# Mutating a minibinder against an Endopterygota dipeptidase

Target, a dipeptidase from Endopterygota: MIVDLSHTSVNTAKQALNASSAPVIFSHSSAYSLCNTSRNVPDDVLRLIARNGGVIMVNFYTYHVTCNKTATIQDVINHINHIRSVAGIAHVGIGAGYDGINMTPSGLEDVSRYPYLLAELLGDPSWSESDIVALAGQNLLRVFERVEAVRDEWRRAEVPPLEDRPPPLHNPCSTLYS

Starting minibinder: SIRSFTFRGVRVRILIIGDILQSAVKVNDEYYFIYRKDGKVYIQDLETGEIEEISSDEEFEKKLQ

Predicted starting complex, target first:
Amino acid sequence: MIVDLSHTSVNTAKQALNASSAPVIFSHSSAYSLCNTSRNVPDDVLRLIARNGGVIMVNFYTYHVTCNKTATIQDVINHINHIRSVAGIAHVGIGAGYDGINMTPSGLEDVSRYPYLLAELLGDPSWSESDIVALAGQNLLRVFERVEAVRDEWRRAEVPPLEDRPPPLHNPCSTLYS
Amino acid sequence: SIRSFTFRGVRVRILIIGDILQSAVKVNDEYYFIYRKDGKVYIQDLETGEIEEISSDEEFEKKLQ
Repeated sequence: MIVDLSHTSVNTAKQALNASSAPVIFSHSSAYSLCNTSRNVPDDVLRLIARNGGVIMVNFYTYHVTCNKTATIQDVINHINHIRSVAGIAHVGIGAGYDGINMTPSGLEDVSRYPYLLAELLGDPSWSESDIVALAGQNLLRVFERVEAVRDEWRRAEVPPLEDRPPPLHNPCSTLYS
Repeated sequence: SIRSFTFRGVRVRILIIGDILQSAVKVNDEYYFIYRKDGKVYIQDLETGEIEEISSDEEFEKKLQ
């Protein structure tokens, strides 16, 4: 089970990030430093995401990108670069899917526009092709793989050899009704 | 879910969430962006910018492992 902290309060997100032994995601969040809505993630939480090994998938909803009705592809790039600078390239992503948003930046109306976003980033000499692959897929894949590995470690520690199998859960029928 | 398919002789791992597929991958030192739109699967060569429809969704699902 992967933990998604988008739409959580800052305090809830910090508590989960500090307590989780597995990396978490923010499936649709942008940077508070660029748009100061309560839906966006402040820099101190971005640093905790990096410590946790998690990933934040940048939200393309215009009101969360610019705090205004309009946004451009460059506004999205600003969020990507900010999160990269604070949390690091391994912890920023795009492309987990649109969250059913009805307002998108000019030039980023659907997934067929992502190649143009990626090309724009590649035009920046600080962005390598491996950075693009991290951003556009491999960071999120890494987190899912790590979550599965942690789950498997817990199963090996909690489920000993077959001779220790627990008894059936419904042996006595004892229910509480309100 | 984490799935895989063979592209140009290489087993490629990708993440699919529900009906959503959109991921950049590295294959033989070249970089591609694969995505799903309107019942079809597309791949873009990130070096050339060229985009190719590689299958229908239905055909692609049969190739996934």

All structures and outcomes below were predicted by computer, and none has been tested experimentally.

## Step 1: I20->Q

For I20->Q, the predicted outcome was a large gain of affinity. Binder I20, in a loop, had no lasting contact with the target, whereas glutamine brushed target D99. Elsewhere, binder Q44 gained a hydrogen bond to the backbone of target P115, and binder I51 settled against the same proline. An amide plausibly suited the polar surroundings of D99 better than a hydrocarbon did. This variant became the baseline.

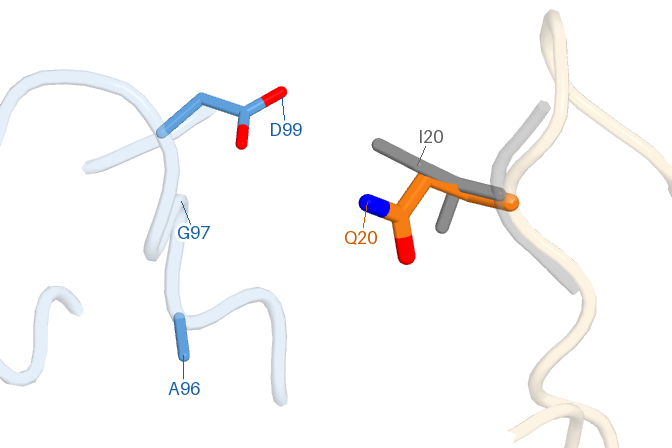
I20->Q beside target A96, G97 and D99, with the old side chain gray, the new one orange and target residues blue. Dashes in these pictures mark polar contacts in a single prediction; a bond that most other predictions lack is treated as absent in the text.

## Step 2: I14->V

The binder was changed by I14->V, and modelled binding was impaired. On the binder's second strand, I14 had just reached target L141, while valine, one carbon smaller, made no persistent contact. That slight hydrophobic touch may have mattered, or isoleucine may have supported the binder's own fold. The baseline kept I14.

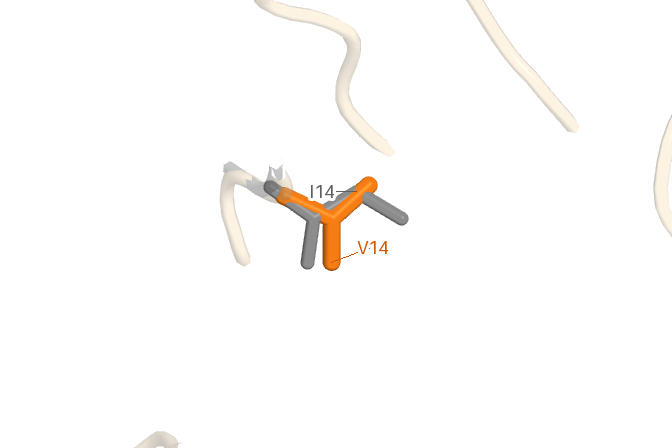
I14->V, with no target residue near enough to be drawn.

## Step 3: I2->Y/R13->Y

With I2->Y/R13->Y, the target was predicted to be held far more weakly. Binder I2, on the first strand, had rested against target L141, F144 and E145, and binder R13, on the second, had formed a salt bridge with E145. The variant could not be placed reliably on the target. Added bulk at position 2 and the missing charge at 13 were both possible causes, and the pair was dropped.

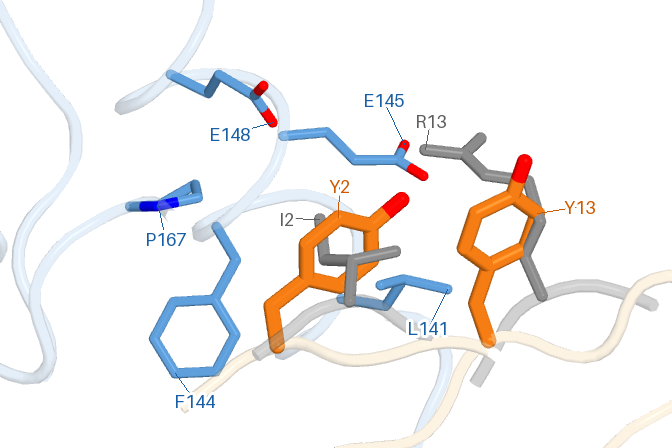
I2->Y/R13->Y with target L141, F144, E145, E148 and P167.

## Step 4: A24->V

The prediction for A24->V was a large loss of affinity. On the binder's third strand, valine kept alanine's contacts with target V133 and A136 and added a backbone hydrogen bond to Q138. However, binder F33 lost target P115 and L118, and binder Y35 also lost P115. The branched side chain may have shifted this baseline's fit, trading hydrophobic contact for a hydrogen bond. Alanine stayed.

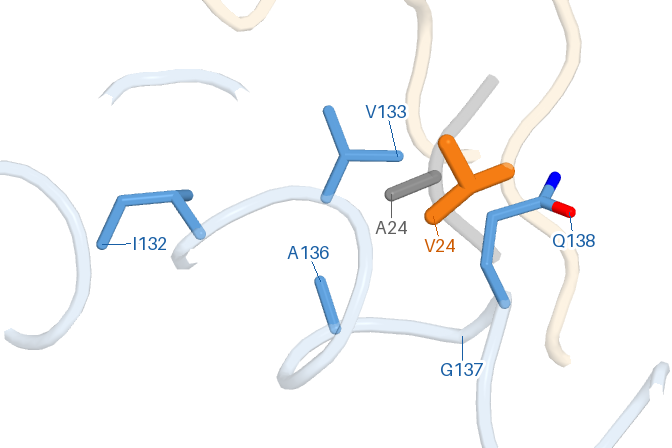
A24->V with target I132, V133, A136, G137 and Q138.

## Step 5: Q22->G

Changing the binder by Q22->G severely impaired predicted binding. Binder Q22, on the third strand, had lain against target V111. Glycine only grazed V111 and A136, and binder L15 lost its contact with target L141. Removing the side chain probably left a gap, and glycine's flexibility may also have loosened the strand. The baseline was unchanged.

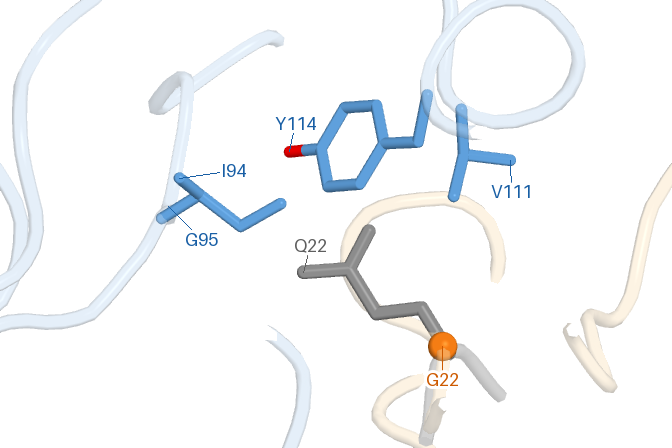
Q22->G with target I94, G95, V111 and Y114.

## Step 6: L46->W

Had L46->W been adopted, the expected hold on the target would have been much weaker. From a binder loop, L46 had nestled against target L118, L122 and I132, a wholly aliphatic patch. With tryptophan, no dependable binding arrangement emerged. Its rigid double ring was presumably a poor match for the space that leucine filled, so leucine remained.

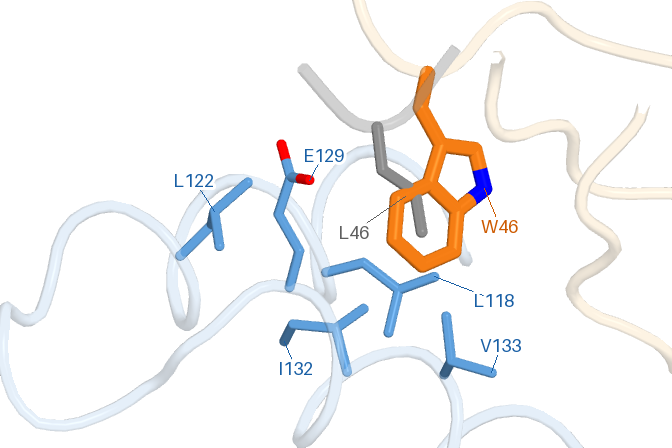
L46->W with target L118, L122, E129, I132 and V133.

## Step 7: I2->M/I14->W/V25->K/E47->H

For I2->M/I14->W/V25->K/E47->H, computed affinity fell steeply. Of the binder residues replaced, only I2 had substantial contacts, with target L141, F144 and E145. Strand residues I14 and V25 had skimmed target L141 and V133, respectively, and loop residue E47 had skimmed target E129. The variant's position on the target was uncertain, so no single mutation could be blamed. None was kept.

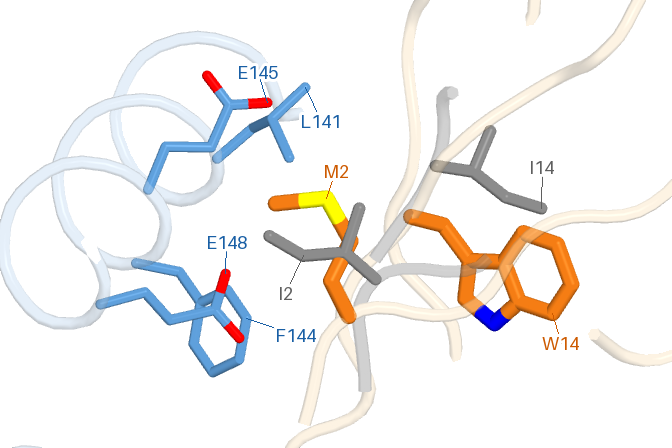
The I2->M/I14->W mutations with target L141, F144, E145 and E148.

## Step 8: L15->V

The binder received L15->V, and a large impairment of modelled binding followed. On the second strand, L15 had met target L140, L141 and F144, whereas valine met only L140 and F144. Binder Q44 also lost its hydrogen bond to target P115, and binder I51 lost its contact there. Valine branches right next to the backbone, and this shape may have altered how the sheet sat. The baseline stood.

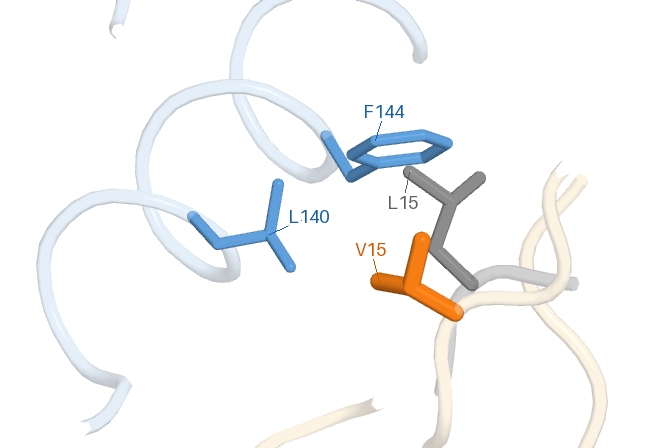
L15->V with target L140 and F144, the old binder laid onto the new pose.

## Step 9: I2->K/Y31->A

With I2->K/Y31->A, the target was expected to be held much less tightly. Binder Y31, on the fourth strand, had covered target E129, S130 and V133, while I2 had met target L141, F144 and E145. No reliable complex was obtained. Alanine removed a broad ring and lysine brought charge to a largely hydrophobic site, and either could have been responsible. Both were discarded.

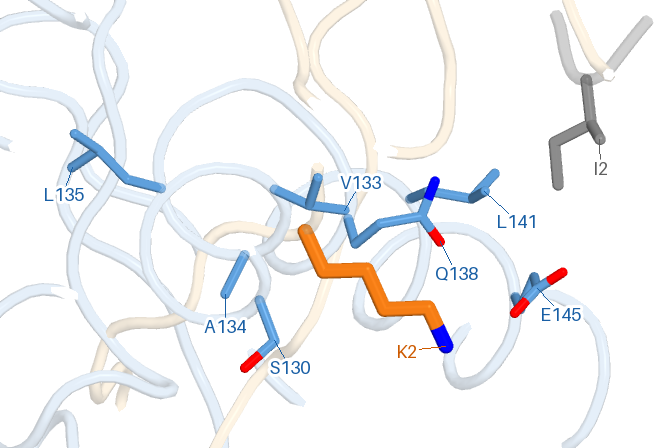
I2->K with target S130, V133, A134, L135, Q138, L141 and E145, the variant laid onto the earlier design's pose.

## Step 10: I2->R/Y31->A/K37->L/Q44->L

The predicted outcome of I2->R/Y31->A/K37->L/Q44->L was a large loss of affinity. Besides altering I2 and Y31 again, this step replaced two polar binder residues. K37, on the fourth strand, had formed a salt bridge with target D110 and touched S112. Q44, on the fifth, had hydrogen-bonded to the backbone of target P115. Leucine side chains can make neither bond, but the variant had no trustworthy placement and the causes could not be separated. The baseline was retained.

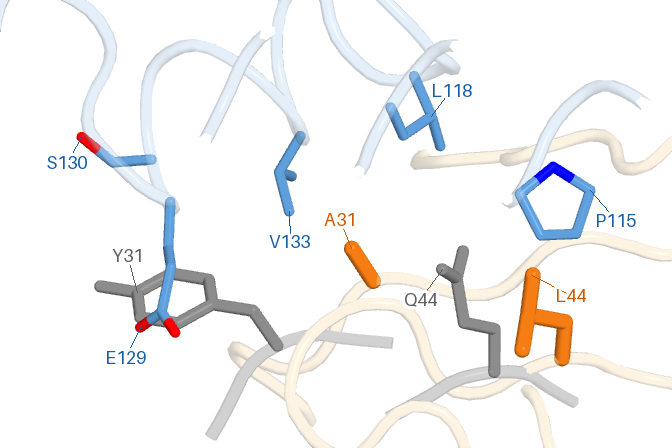
The Y31->A/Q44->L mutations with target P115, L118, E129, S130 and V133, the variant laid onto the earlier design's pose.

## Step 11: L46->Q

When the binder was changed by L46->Q, computed binding suffered greatly. As with tryptophan, the contacts of binder L46 with target L118, L122 and I132 gave way to an uncertain placement. Glutamine is close to leucine in size, but its amide would find few partners among those side chains. Together, the two substitutions suggested that this site needed both hydrophobicity and moderate size. L46 stayed.

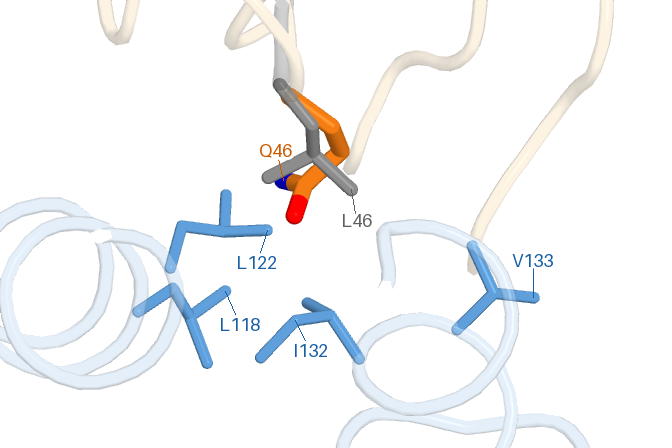
L46->Q with target L118, L122, I132 and V133, the variant laid onto the earlier design's pose.

## Step 12: L15->A/Y35->F

Under L15->A/Y35->F, the target was predicted to be held more tightly. Binder A15 kept leucine's contacts with target L140, L141 and F144, and F35, on the fourth strand, kept tyrosine's with target V111, S112 and P115. Binder R13 newly reached target L141, binder I17 reached target L140, and binder S1 made a backbone hydrogen bond with target S178. Alanine may have let the sheet approach more closely, although neither mutation was tested alone. Both entered the baseline.

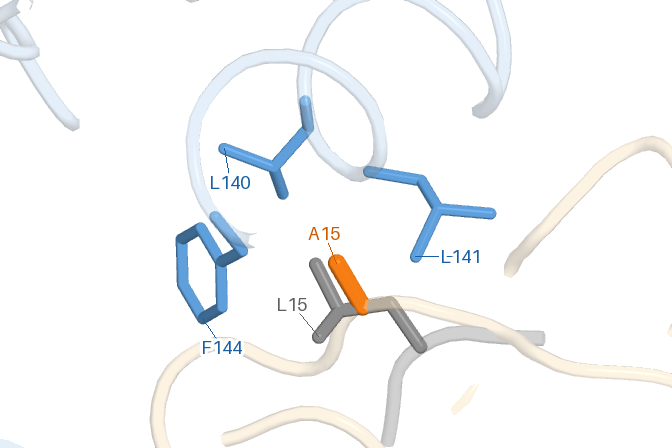
L15->A with target L140, L141 and F144.

## Step 13: A24->V

For A24->V on the new baseline, predicted affinity was essentially unchanged. Valine kept alanine's contact and backbone hydrogen bond with target A136 but lost V133. Binder I17 gained target F144, and binder Y31 hydrogen-bonded to target E129. Binder F33 exchanged target L118 for V111, while binder Q22 lost V111 and binder S1 lost target S178. These shifts apparently cancelled, so the cost seen in step 4 seemed to depend on the surrounding sequence. Alanine was kept.

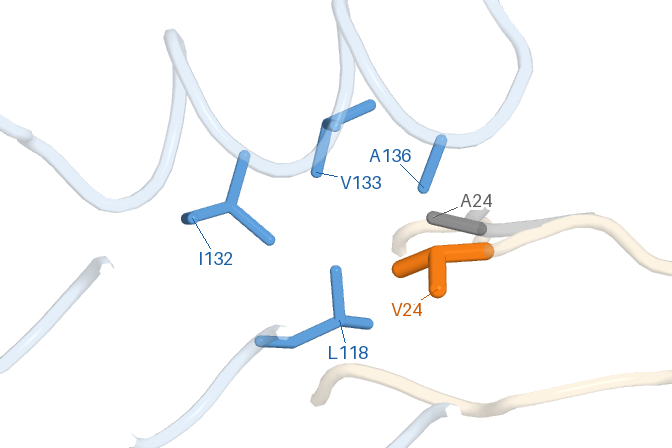
A24->V with target L118, I132, V133 and A136.

## Step 14: K26->L/Y31->L/F35->Y/E47->R

The binder was changed by K26->L/Y31->L/F35->Y/E47->R, and modelled binding was enhanced. On the third strand, K26 had made no stable contact, but leucine reached target V133. Binder L31 kept target E129 and exchanged V133 for I132. The restored Y35 touched target V111 and S112 but not P115, and binder R47 gave up glutamate's faint contact with target E129.

Elsewhere, binder F33 gained target V111 and binder L46 gained target P115, while binder R13, Q22 and A24 lost target L141, V111 and V133, respectively. Aliphatic coverage of I132 and V133 was a plausible benefit, though no mutation could be credited individually. The whole set joined the baseline.

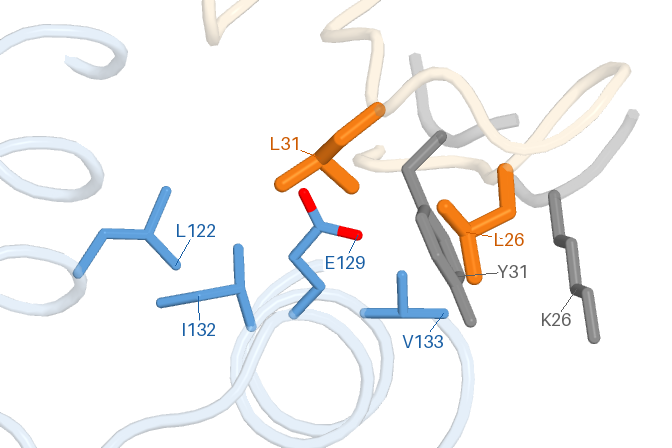
The K26->L/Y31->L mutations with target L122, E129, I132 and V133.

## Step 15: A15->K/L31->V

Adopting A15->K/L31->V would have left the target far more weakly held, by prediction. Binder K15 still met target L140, L141 and F144, but brought a charge to this hydrophobic patch. The shorter binder V31 kept target E129 and lost I132. Binder L26 lost target V133, and binder K37 no longer lay against target D110. New contacts from binder R13 to target L141 and binder Q22 to target G95 and V111 evidently did not compensate. Either mutation could have done the harm, and neither was kept.

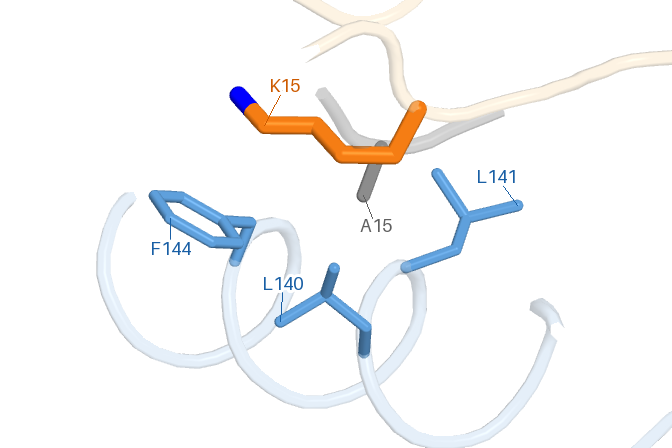
A15->K with target L140, L141 and F144.

## Step 16: S23->D

For S23->D, the computed outcome was a large loss of affinity. On the third strand, binder S23 had lightly touched target A136, and aspartate also grazed G137 and Q138. Binder I17 gained target F144, but binder A24 lost its backbone hydrogen bond with A136. A carboxylate so near the target's backbone may have disturbed that pairing. Serine remained.

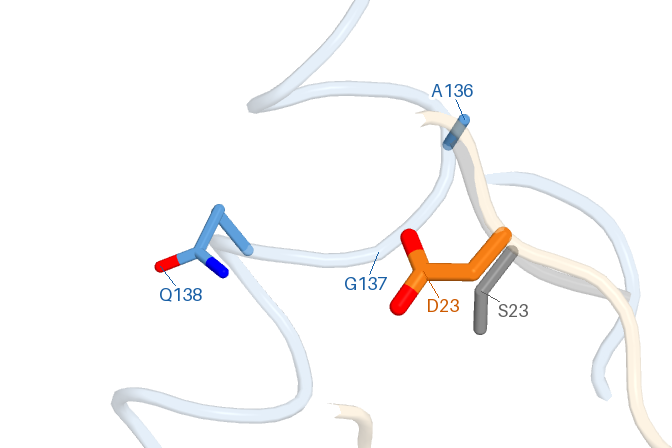
S23->D with target A136, G137 and Q138.

## The final design and what the target favors

The best design came from step 14 and carried L15->A/I20->Q/K26->L/Y31->L/E47->R relative to the start. It was predicted to bind far more strongly than the starting design, with a confidently modelled interface.

Final minibinder: SIRSFTFRGVRVRIAIIGDQLQSAVLVNDELYFIYRKDGKVYIQDLRTGEIEEISSDEEFEKKLQ

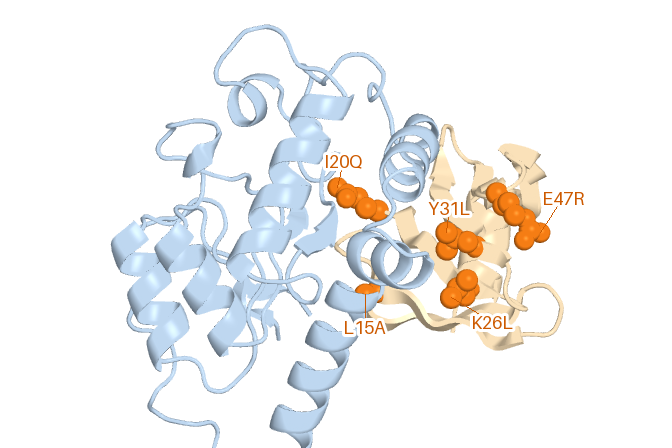
The final complex, with the target pale blue, the binder pale orange and side chains that differ from the start as orange spheres.

The predictions favored hydrophobic side chains of modest size against the target's helices. Binder I2, A15 and I17 together covered target L140, L141 and F144. Binder L26 and L31 covered target V133 and I132, and binder L46 met target P115 and L118. Aromatic rings were accommodated at binder F33, against target V111, Y114, P115 and L118, and at binder Y35, against target V111 and S112.

Polar contacts completed the favored design. Binder R13 and K37 supplied positive charges for target E145 and D110, the amides of binder Q20 and Q22 bonded to the backbone of target G97 and I94, and binder A24 paired backbones with target A136.

The clearest things to avoid, by these predictions, were tryptophan or glutamine at binder position 46, glycine at 22, aspartate at 23, and valine at 14 or 15. Valine at 24 was at best neutral. Every variant that replaced I2 also fared badly, but always alongside other mutations, so the case for keeping it was less direct.